The target was the PTS system glucose-specific IIABC component from Mycoplasmopsis.

Target sequence: MGFFSSLFKKKISSEVVRLYPVYPGKLKMLNEVNDPVFSIGAMGEGFAIEFSESAESVILKAPVSGKLELIFPTKHAYAFESQNGIKVLLHIGVDTVNLQGEGFEPLVEVGKEVKAGEPLVKVDLLKIRSNNFITDAIVTILPESNIKGVVFSEYDKNGIVEVEQAILTVDK

Starting minibinder sequence: MSRRERRRNERIAAPFVKRYLPEIDRLGEELRGATKVEARLYFANLFREIVAEIRKEEDNEEVVLTASRAFVERSDEAIARQR

Backbone model:
Amino acid sequence: MGFFSSLFKKKISSEVVRLYPVYPGKLKMLNEVNDPVFSIGAMGEGFAIEFSESAESVILKAPVSGKLELIFPTKHAYAFESQNGIKVLLHIGVDTVNLQGEGFEPLVEVGKEVKAGEPLVKVDLLKIRSNNFITDAIVTILPESNIKGVVFSEYDKNGIVEVEQAILTVDK
Amino acid sequence: MSRRERRRNERIAAPFVKRYLPEIDRLGEELRGATKVEARLYFANLFREIVAEIRKEEDNEEVVLTASRAFVERSDEAIARQR
């Protein structure tokens, strides 16, 4: 009982953290995002999702299973702690701190556990665009996670990734 | 990038770095008691403000990135001291 249960539990439960798109969209690598903070890797490895130009008001989904540890006061940034000390950031748009919370309606309270794909935040993309800010949703693994690297899933670079499609697996 | 180009970018970035490092240091003092994640997010917002100001005066993105790396280096020192 204990030996086999321990091996099974260890193999199944704890070691694999996957990150998912927060909304259907075009996958971008961080070096394709016009923001020097993300593009030089200051916030860690990750990806971005580019929204369709026709998307106006969207509900973004949690990019990882874990605990919602922080909603930044201006509500454009969300930090999660997943298994093994892996910390994940969702940053919605570029320069969107300057909206001072307008256009963002969190649907989950800080301290709650979420599952990847769970509704997280309602976002007014028209408000972001009207200020001439980039709307891309950026997901990174924060440097405090001390990971060895990531393994990207295969994807069609000309296609749309869906919320159910894991984008990367963390190698810690 | 050539060694000569890197040195030129650093020379051009130096006044911007000197101008804005005190703001980074000031924020580091204000963030005593924050977690590392909180501090990193606050620094990222400050960096974007600083970059926007630099871009009003500098069109060369390599200079902007050079300054940004210096800002990240200084803020990482402050972040390392947080919870």
């Amino acid at each position: 009982m204990g030996f086999f249960s321990s091996l099974f539990k260890k193999k199944i439960s704890s070691e694999v953290v996957r990150l998912y798109p927060v909304y259907p969209g075009k996958l971008k690598m961080l070096n394709e995002v016009n923001d020097p903070v993300f593009s030089i890797g200051a916030m860690g490895e990750g990806f971005a999702i580019e929204f369709s130009e026709s998307a106006e008001s969207v509900i973004l989904k949690a990019p990882v299973s874990g605990k919602l540890e922080l909603i930044f006061p201006t509500k454009h940034a969300y930090a999660f702690e997943s298994q093994n000390g892996i910390k994940v950031l969702l940053h919605i748009g570029v320069d969107t701190v300057n909206l001072q919370g307008e256009g963002f309606e969190p649907l989950v309270e800080v301290g709650k556990e979420v599952k990847a794909g769970e509704p997280l935040v309602k976002v007014d993309l028209l408000k972001i665009r009207s200020n001439n800010f980039i709307t891309d949703a950026i997901v990174t693994i924060l440097p405090e996670s001390n990971i060895k690297g990531v393994v990207f899933s295969e994807y069609d670079k000309n296609g749309i990734v869906e919320v159910e499609q894991a984008i990367l697996t963390v190698d810690k | 990038m050539s060694r000569r180009e890197r040195r030129r970018n650093e020379r051009i970035a130096a006044p911007f770095v000197k101008r804005y490092l005190p703001e980074i240091d000031r924020l580091g003092e204000e963030l005593r008691g924050a977690t590392k994640v909180e501090a990193r997010l606050y620094f990222a917002n400050l960096f974007r403000e600083i970059v926007a100001e630099i871009r009003k005066e500098e069109d060369n993105e390599e200079v902007v990135l050079t300054a940004s790396r210096a800002f990240v280096e200084r803020s990482d020192e402050a972040i390392a001291r947080q919870r």

All structures and effects on binding described here were predicted computationally, and none was measured in a laboratory.

## Candidate 1: R48K+V51M

Once R48K+V51M was introduced into helix 2 of the starting binder, the predicted interaction with the target strengthened. R48 had formed a salt bridge with target D35 and rested against target V37. K48 kept both contacts, packed against D35 and added a salt bridge to target D95, while M51 lay against target P36 as the valine had. The added charge pairing may have helped, but this candidate alone could not separate the two replacements. It became the current lead.

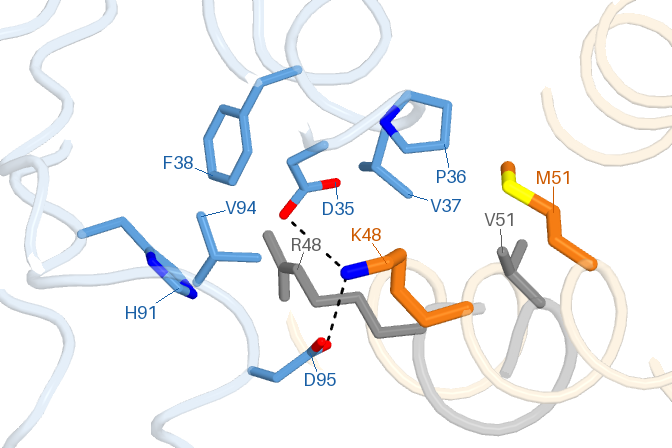
R48K+V51M near target D35, P36, V37 and D95, with old side chains in gray, new ones in orange and target residues in blue. Throughout, dashed lines are the polar contacts of just the one model drawn; the text follows the consensus of the predictions, so the two can differ.

## Candidate 2: A44F

In the model, A44F raised the binder's affinity. The small alanine on helix 2 had reached only target M43, whereas phenylalanine also met target V37, F38 and H91. The ring probably filled a largely hydrophobic space, outweighing the loss of contact between binder L41 and target A77. A44F was carried forward.

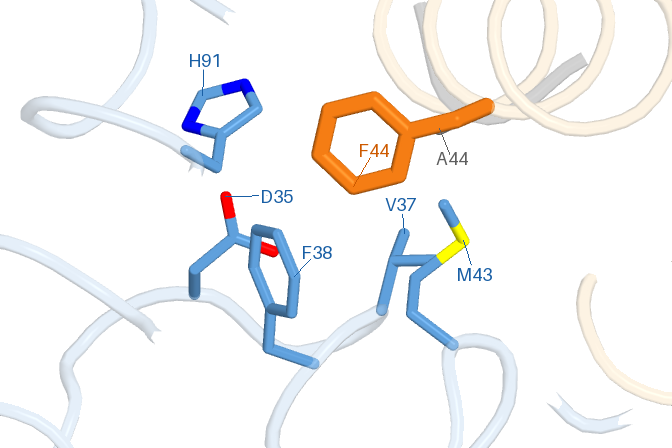
A44F among target V37, F38, M43 and H91.

## Candidate 3: K48R

The sequence containing K48R was predicted to bind more loosely than the current lead. The restored arginine formed salt bridges with both target D35 and D95, but lacked lysine's packing against D35. With the charge pairing preserved, the difference may have come from how well the slimmer lysine fitted beside these acidic residues. K48 stayed.

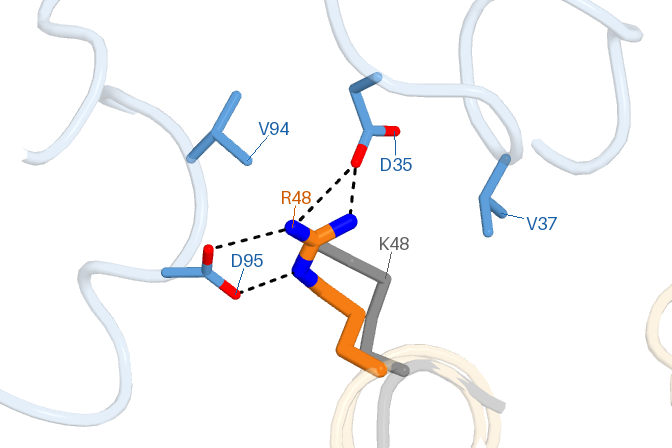
K48R beside target D35, V37, V94 and D95.

## Candidate 4: L41W

With L41W in helix 2, the computed interaction weakened sharply. Leucine had nestled against target F72 and L89. Tryptophan kept F72 but left L89 for target H76, H91 and V97. Meanwhile, binder E38, Y42 and F44 lost their respective contacts with target L70, F72 and H91. The indole appeared too bulky for the leucine's site and seemed to displace its neighbours, and the replacement was dropped.

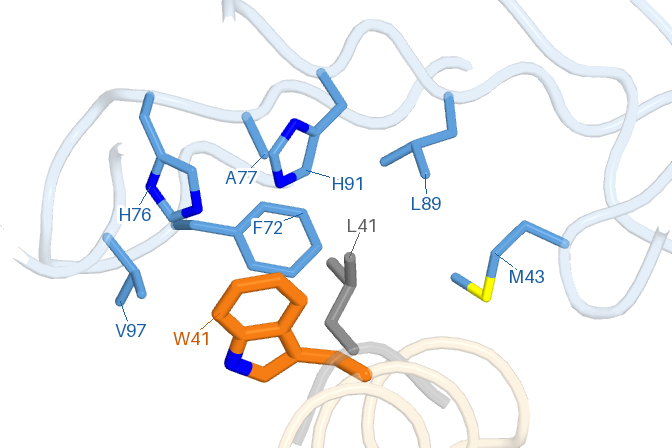
L41W with target F72, H76, L89, H91 and V97.

## Candidate 5: L65F

The effect of L65F, on helix 3, was to lower predicted affinity. Leucine had only grazed target P36 and I40, and phenylalanine settled more fully against P36. The contacts did not explain why this closer packing fared worse. The current lead kept L65.

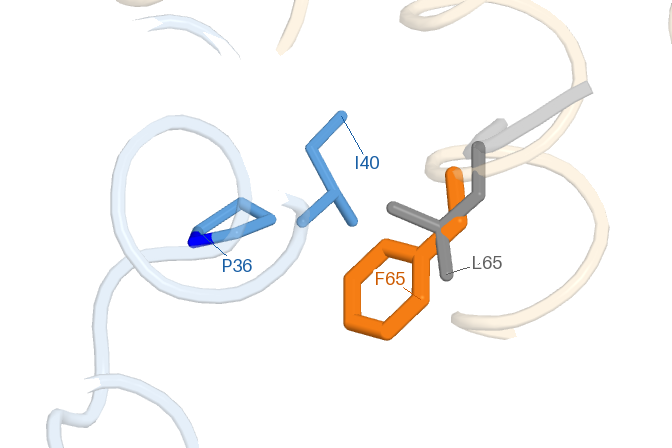
L65F next to target P36 and I40.

## Candidate 6: N45D

The binder carrying N45D was modelled as binding far more loosely. Asparagine and aspartate both lay against target V97 from helix 2, so no changed contact accounted for the drop. The two are similar in shape, which pointed to charge: a carboxylate is costly to strip of water beside a nonpolar side chain, and target D95 might also have repelled it. N45 was retained.

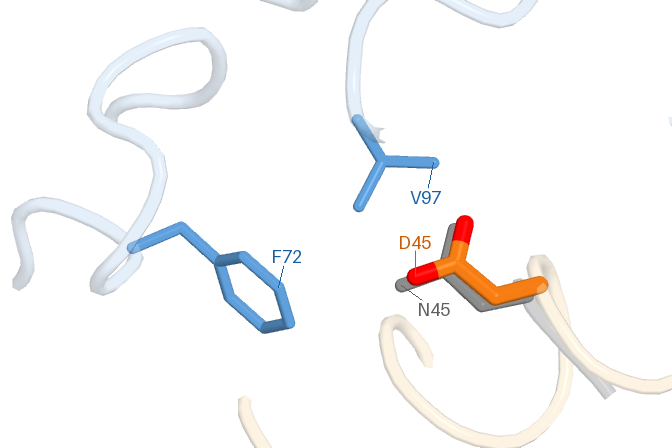
N45D alongside target F72 and V97.

## Candidate 7: F44Y

Once F44Y was in place, the predicted interaction grew stronger. Tyrosine preserved the ring's contacts with target V37, F38, M43 and H91, and it also packed against target D35 and formed a hydrogen bond to it. Since the two side chains differ only by a hydroxyl, the gain probably came from reaching a polar partner at the edge of the hydrophobic patch. This candidate became the current lead.

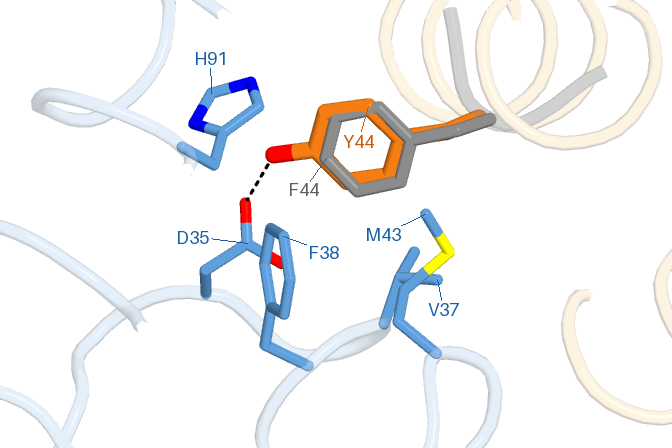
F44Y surrounded by target D35, V37, F38, M43 and H91.

## Candidate 8: R40G

R40G, on helix 2, lowered the computed affinity by a wide margin. Arginine had made a hydrogen bond to the backbone of target A42, lain along target M43, P143 and E144, and formed a salt bridge with E144. Glycine left only a faint contact with M43, and its flexibility may also have destabilized the helix. Binder V37 picked up target L70 and A79, evidently without making up the loss. The current lead was unchanged.

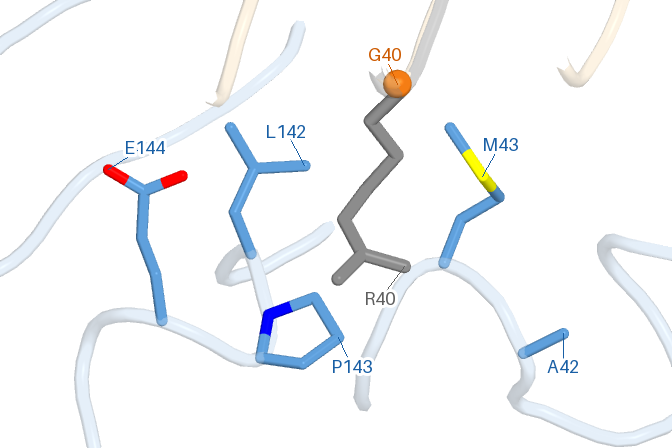
R40G near target A42, M43, P143 and E144.

## Candidate 9: R40I+Y42T

The sequence containing R40I+Y42T was expected to hold the target much less tightly. Isoleucine touched target M43 and L142 but could supply neither the hydrogen bond nor the salt bridge of arginine. Also on helix 2, threonine scarcely reached target F72, where Y42 had rested. New contacts appeared from binder V37 to target L70 and A79, and from binder R69 to target I40. Either replacement or both could have caused the drop, and neither was kept.

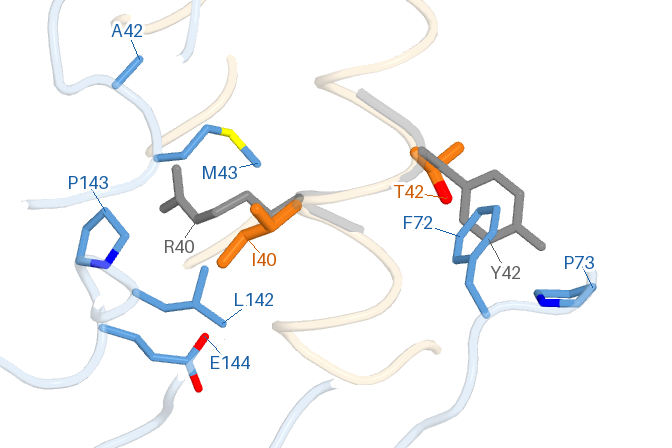
R40I+Y42T with target A42, M43, F72, L142 and E144.

## Candidate 10: L41R

After L41R was introduced, the modelled interaction became much weaker. In the current lead, leucine contacted target F72, A77 and L89, while arginine met only F72 and P73. As with tryptophan, binder positions 38, 42 and 44 lost their respective contacts with target L70, F72 and H91. A long, charged side chain seemed poorly suited to this nonpolar site, and L41 remained.

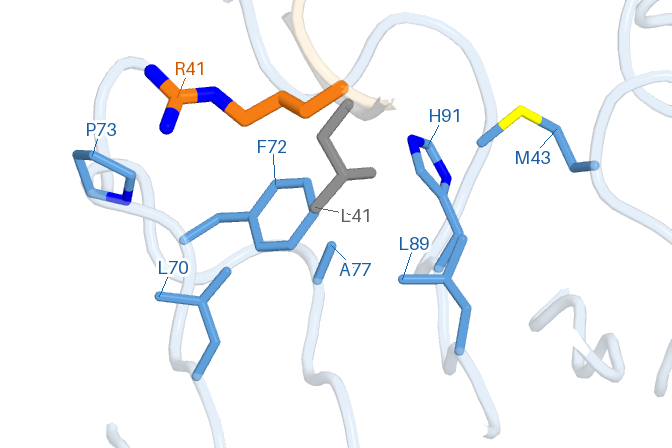
L41R among target F72, P73, A77 and L89.

## Candidate 11: R40Y

R40Y left the binder's predicted affinity about where it was. Tyrosine gave up the salt bridge and the hydrogen bond to target A42, but still lay along target M43, P143 and E144. It also reached target L142 and formed a hydrogen bond to the backbone of E144. These gains apparently balanced the losses, suggesting that a positive charge was not essential here. With no clear advantage to tyrosine, the current lead kept R40.

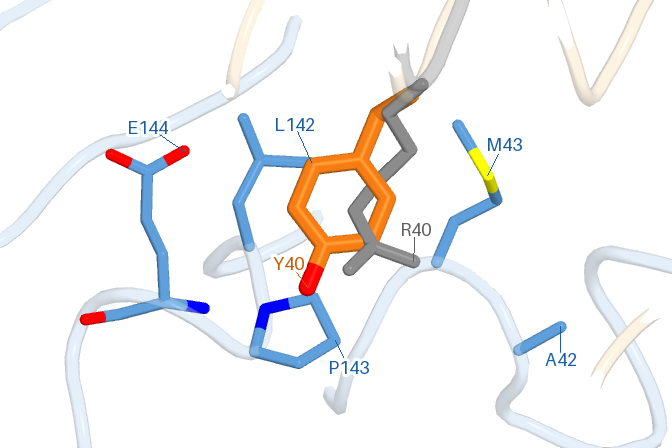
R40Y beside target M43, L142, P143 and E144.

## Candidate 12: R40W

The binder with R40W was computed to bind far more loosely. Tryptophan contacted target M43, L142 and P143 and formed a hydrogen bond to target E144. However, it lacked the packing against E144 and the bond to the target backbone that arginine and tyrosine had each provided. Binder L65 also lost target P36, and binder V37 gained target L70 and A79, as in the glycine and isoleucine candidates. The larger ring may have shifted how the binder sat, and it was not adopted.

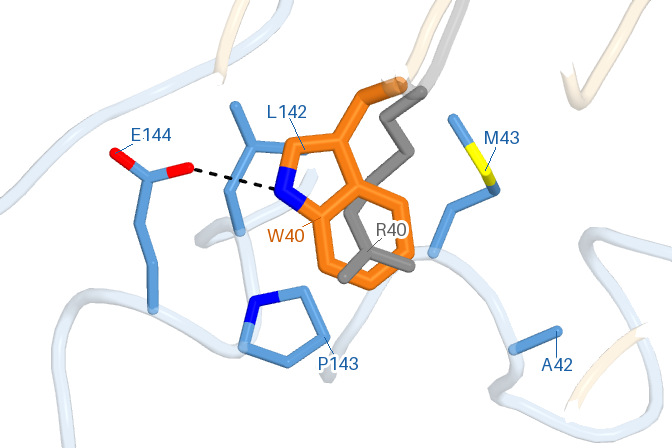
R40W next to target M43, L142, P143 and E144.

## Candidate 13: M51V

When M51V restored the starting valine, the predicted interaction persisted essentially unaltered. Both side chains rested on target P36, and a new contact between binder R69 and target I40 brought no evident benefit. Together with the K48R result, this suggested that lysine had supplied most of the first candidate's gain. M51 stayed in the current lead.

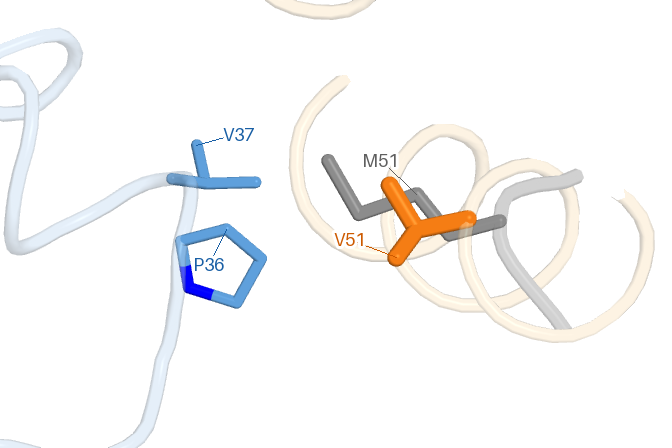
M51V near target P36 and V37.

## Candidate 14: L41I

L41I kept the modelled affinity roughly unchanged. Isoleucine maintained the contacts with target F72 and L89, losing only A77, and the neighbouring binder residues held their own contacts. Set beside tryptophan and arginine, it suggested that moderate size and nonpolar character mattered more here than the exact branching. The current lead retained leucine.

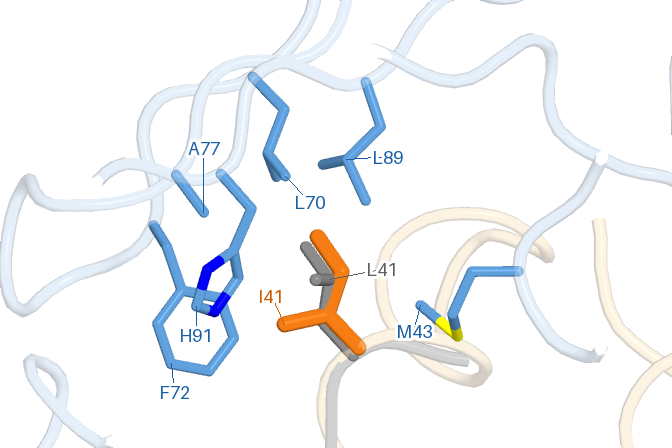
L41I alongside target F72, A77 and L89.

## Candidate 15: S68L

The sequence containing S68L was predicted to bind more tightly. Serine, on helix 3, had made no consistent contact with the target, whereas leucine reached target P36, V37 and I40. The longer nonpolar side chain probably helped by covering more of a hydrophobic surface that helix 2 already bordered. S68L was carried forward.

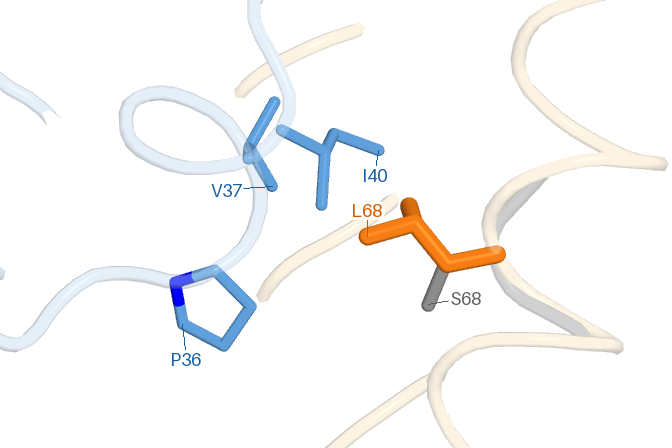
S68L with target P36, V37 and I40.

## The resulting design

The best design overall was candidate 15, which carried A44Y+R48K+V51M+S68L relative to the start. Its predicted binding was far better than that of the starting sequence, and its interface was modelled with confidence.

Final sequence: MSRRERRRNERIAAPFVKRYLPEIDRLGEELRGATKVEARLYFYNLFKEIMAEIRKEEDNEEVVLTALRAFVERSDEAIARQR

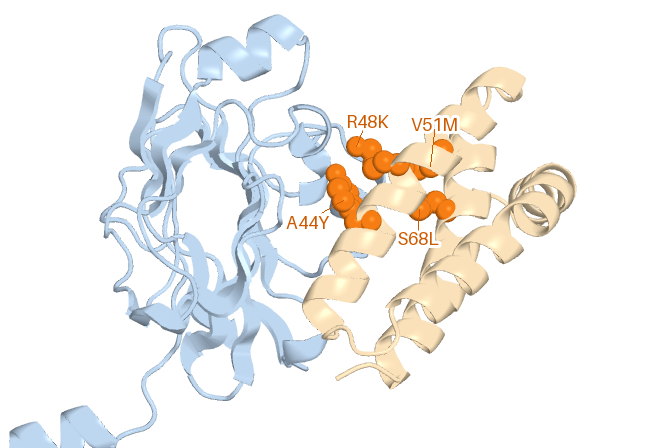
The whole final complex, with the target in pale blue, the binder in pale orange and the side chains that differ from the start as orange spheres.

## What the predictions favored

Helix 2 carried most of the interface. The predictions favored an aromatic ring at binder position 44 against target V37, F38, M43 and H91, and tyrosine, which also bonded to target D35, did best. Lysine was preferred to arginine at position 48, facing target D35 and D95. Position 41 called for a medium aliphatic side chain, leucine or isoleucine, against target F72 and L89. Position 40 accepted arginine or tyrosine, each of which lay along target M43, P143 and E144 and bonded to the target backbone. On helix 3, leucine at position 68 extended the interface across target P36, V37 and I40, while position 51 on helix 2 tolerated either methionine or valine.

The predictions disfavored glycine or tryptophan at binder position 40, the R40I+Y42T pair, tryptophan or arginine at 41, aspartate in place of the neutral asparagine at 45 and, less severely, phenylalanine at 65. Added bulk paid off at positions 44 and 68, where a small residue had left hydrophobic target surface within reach, but brought no gain at positions 40 and 41, which were already well packed.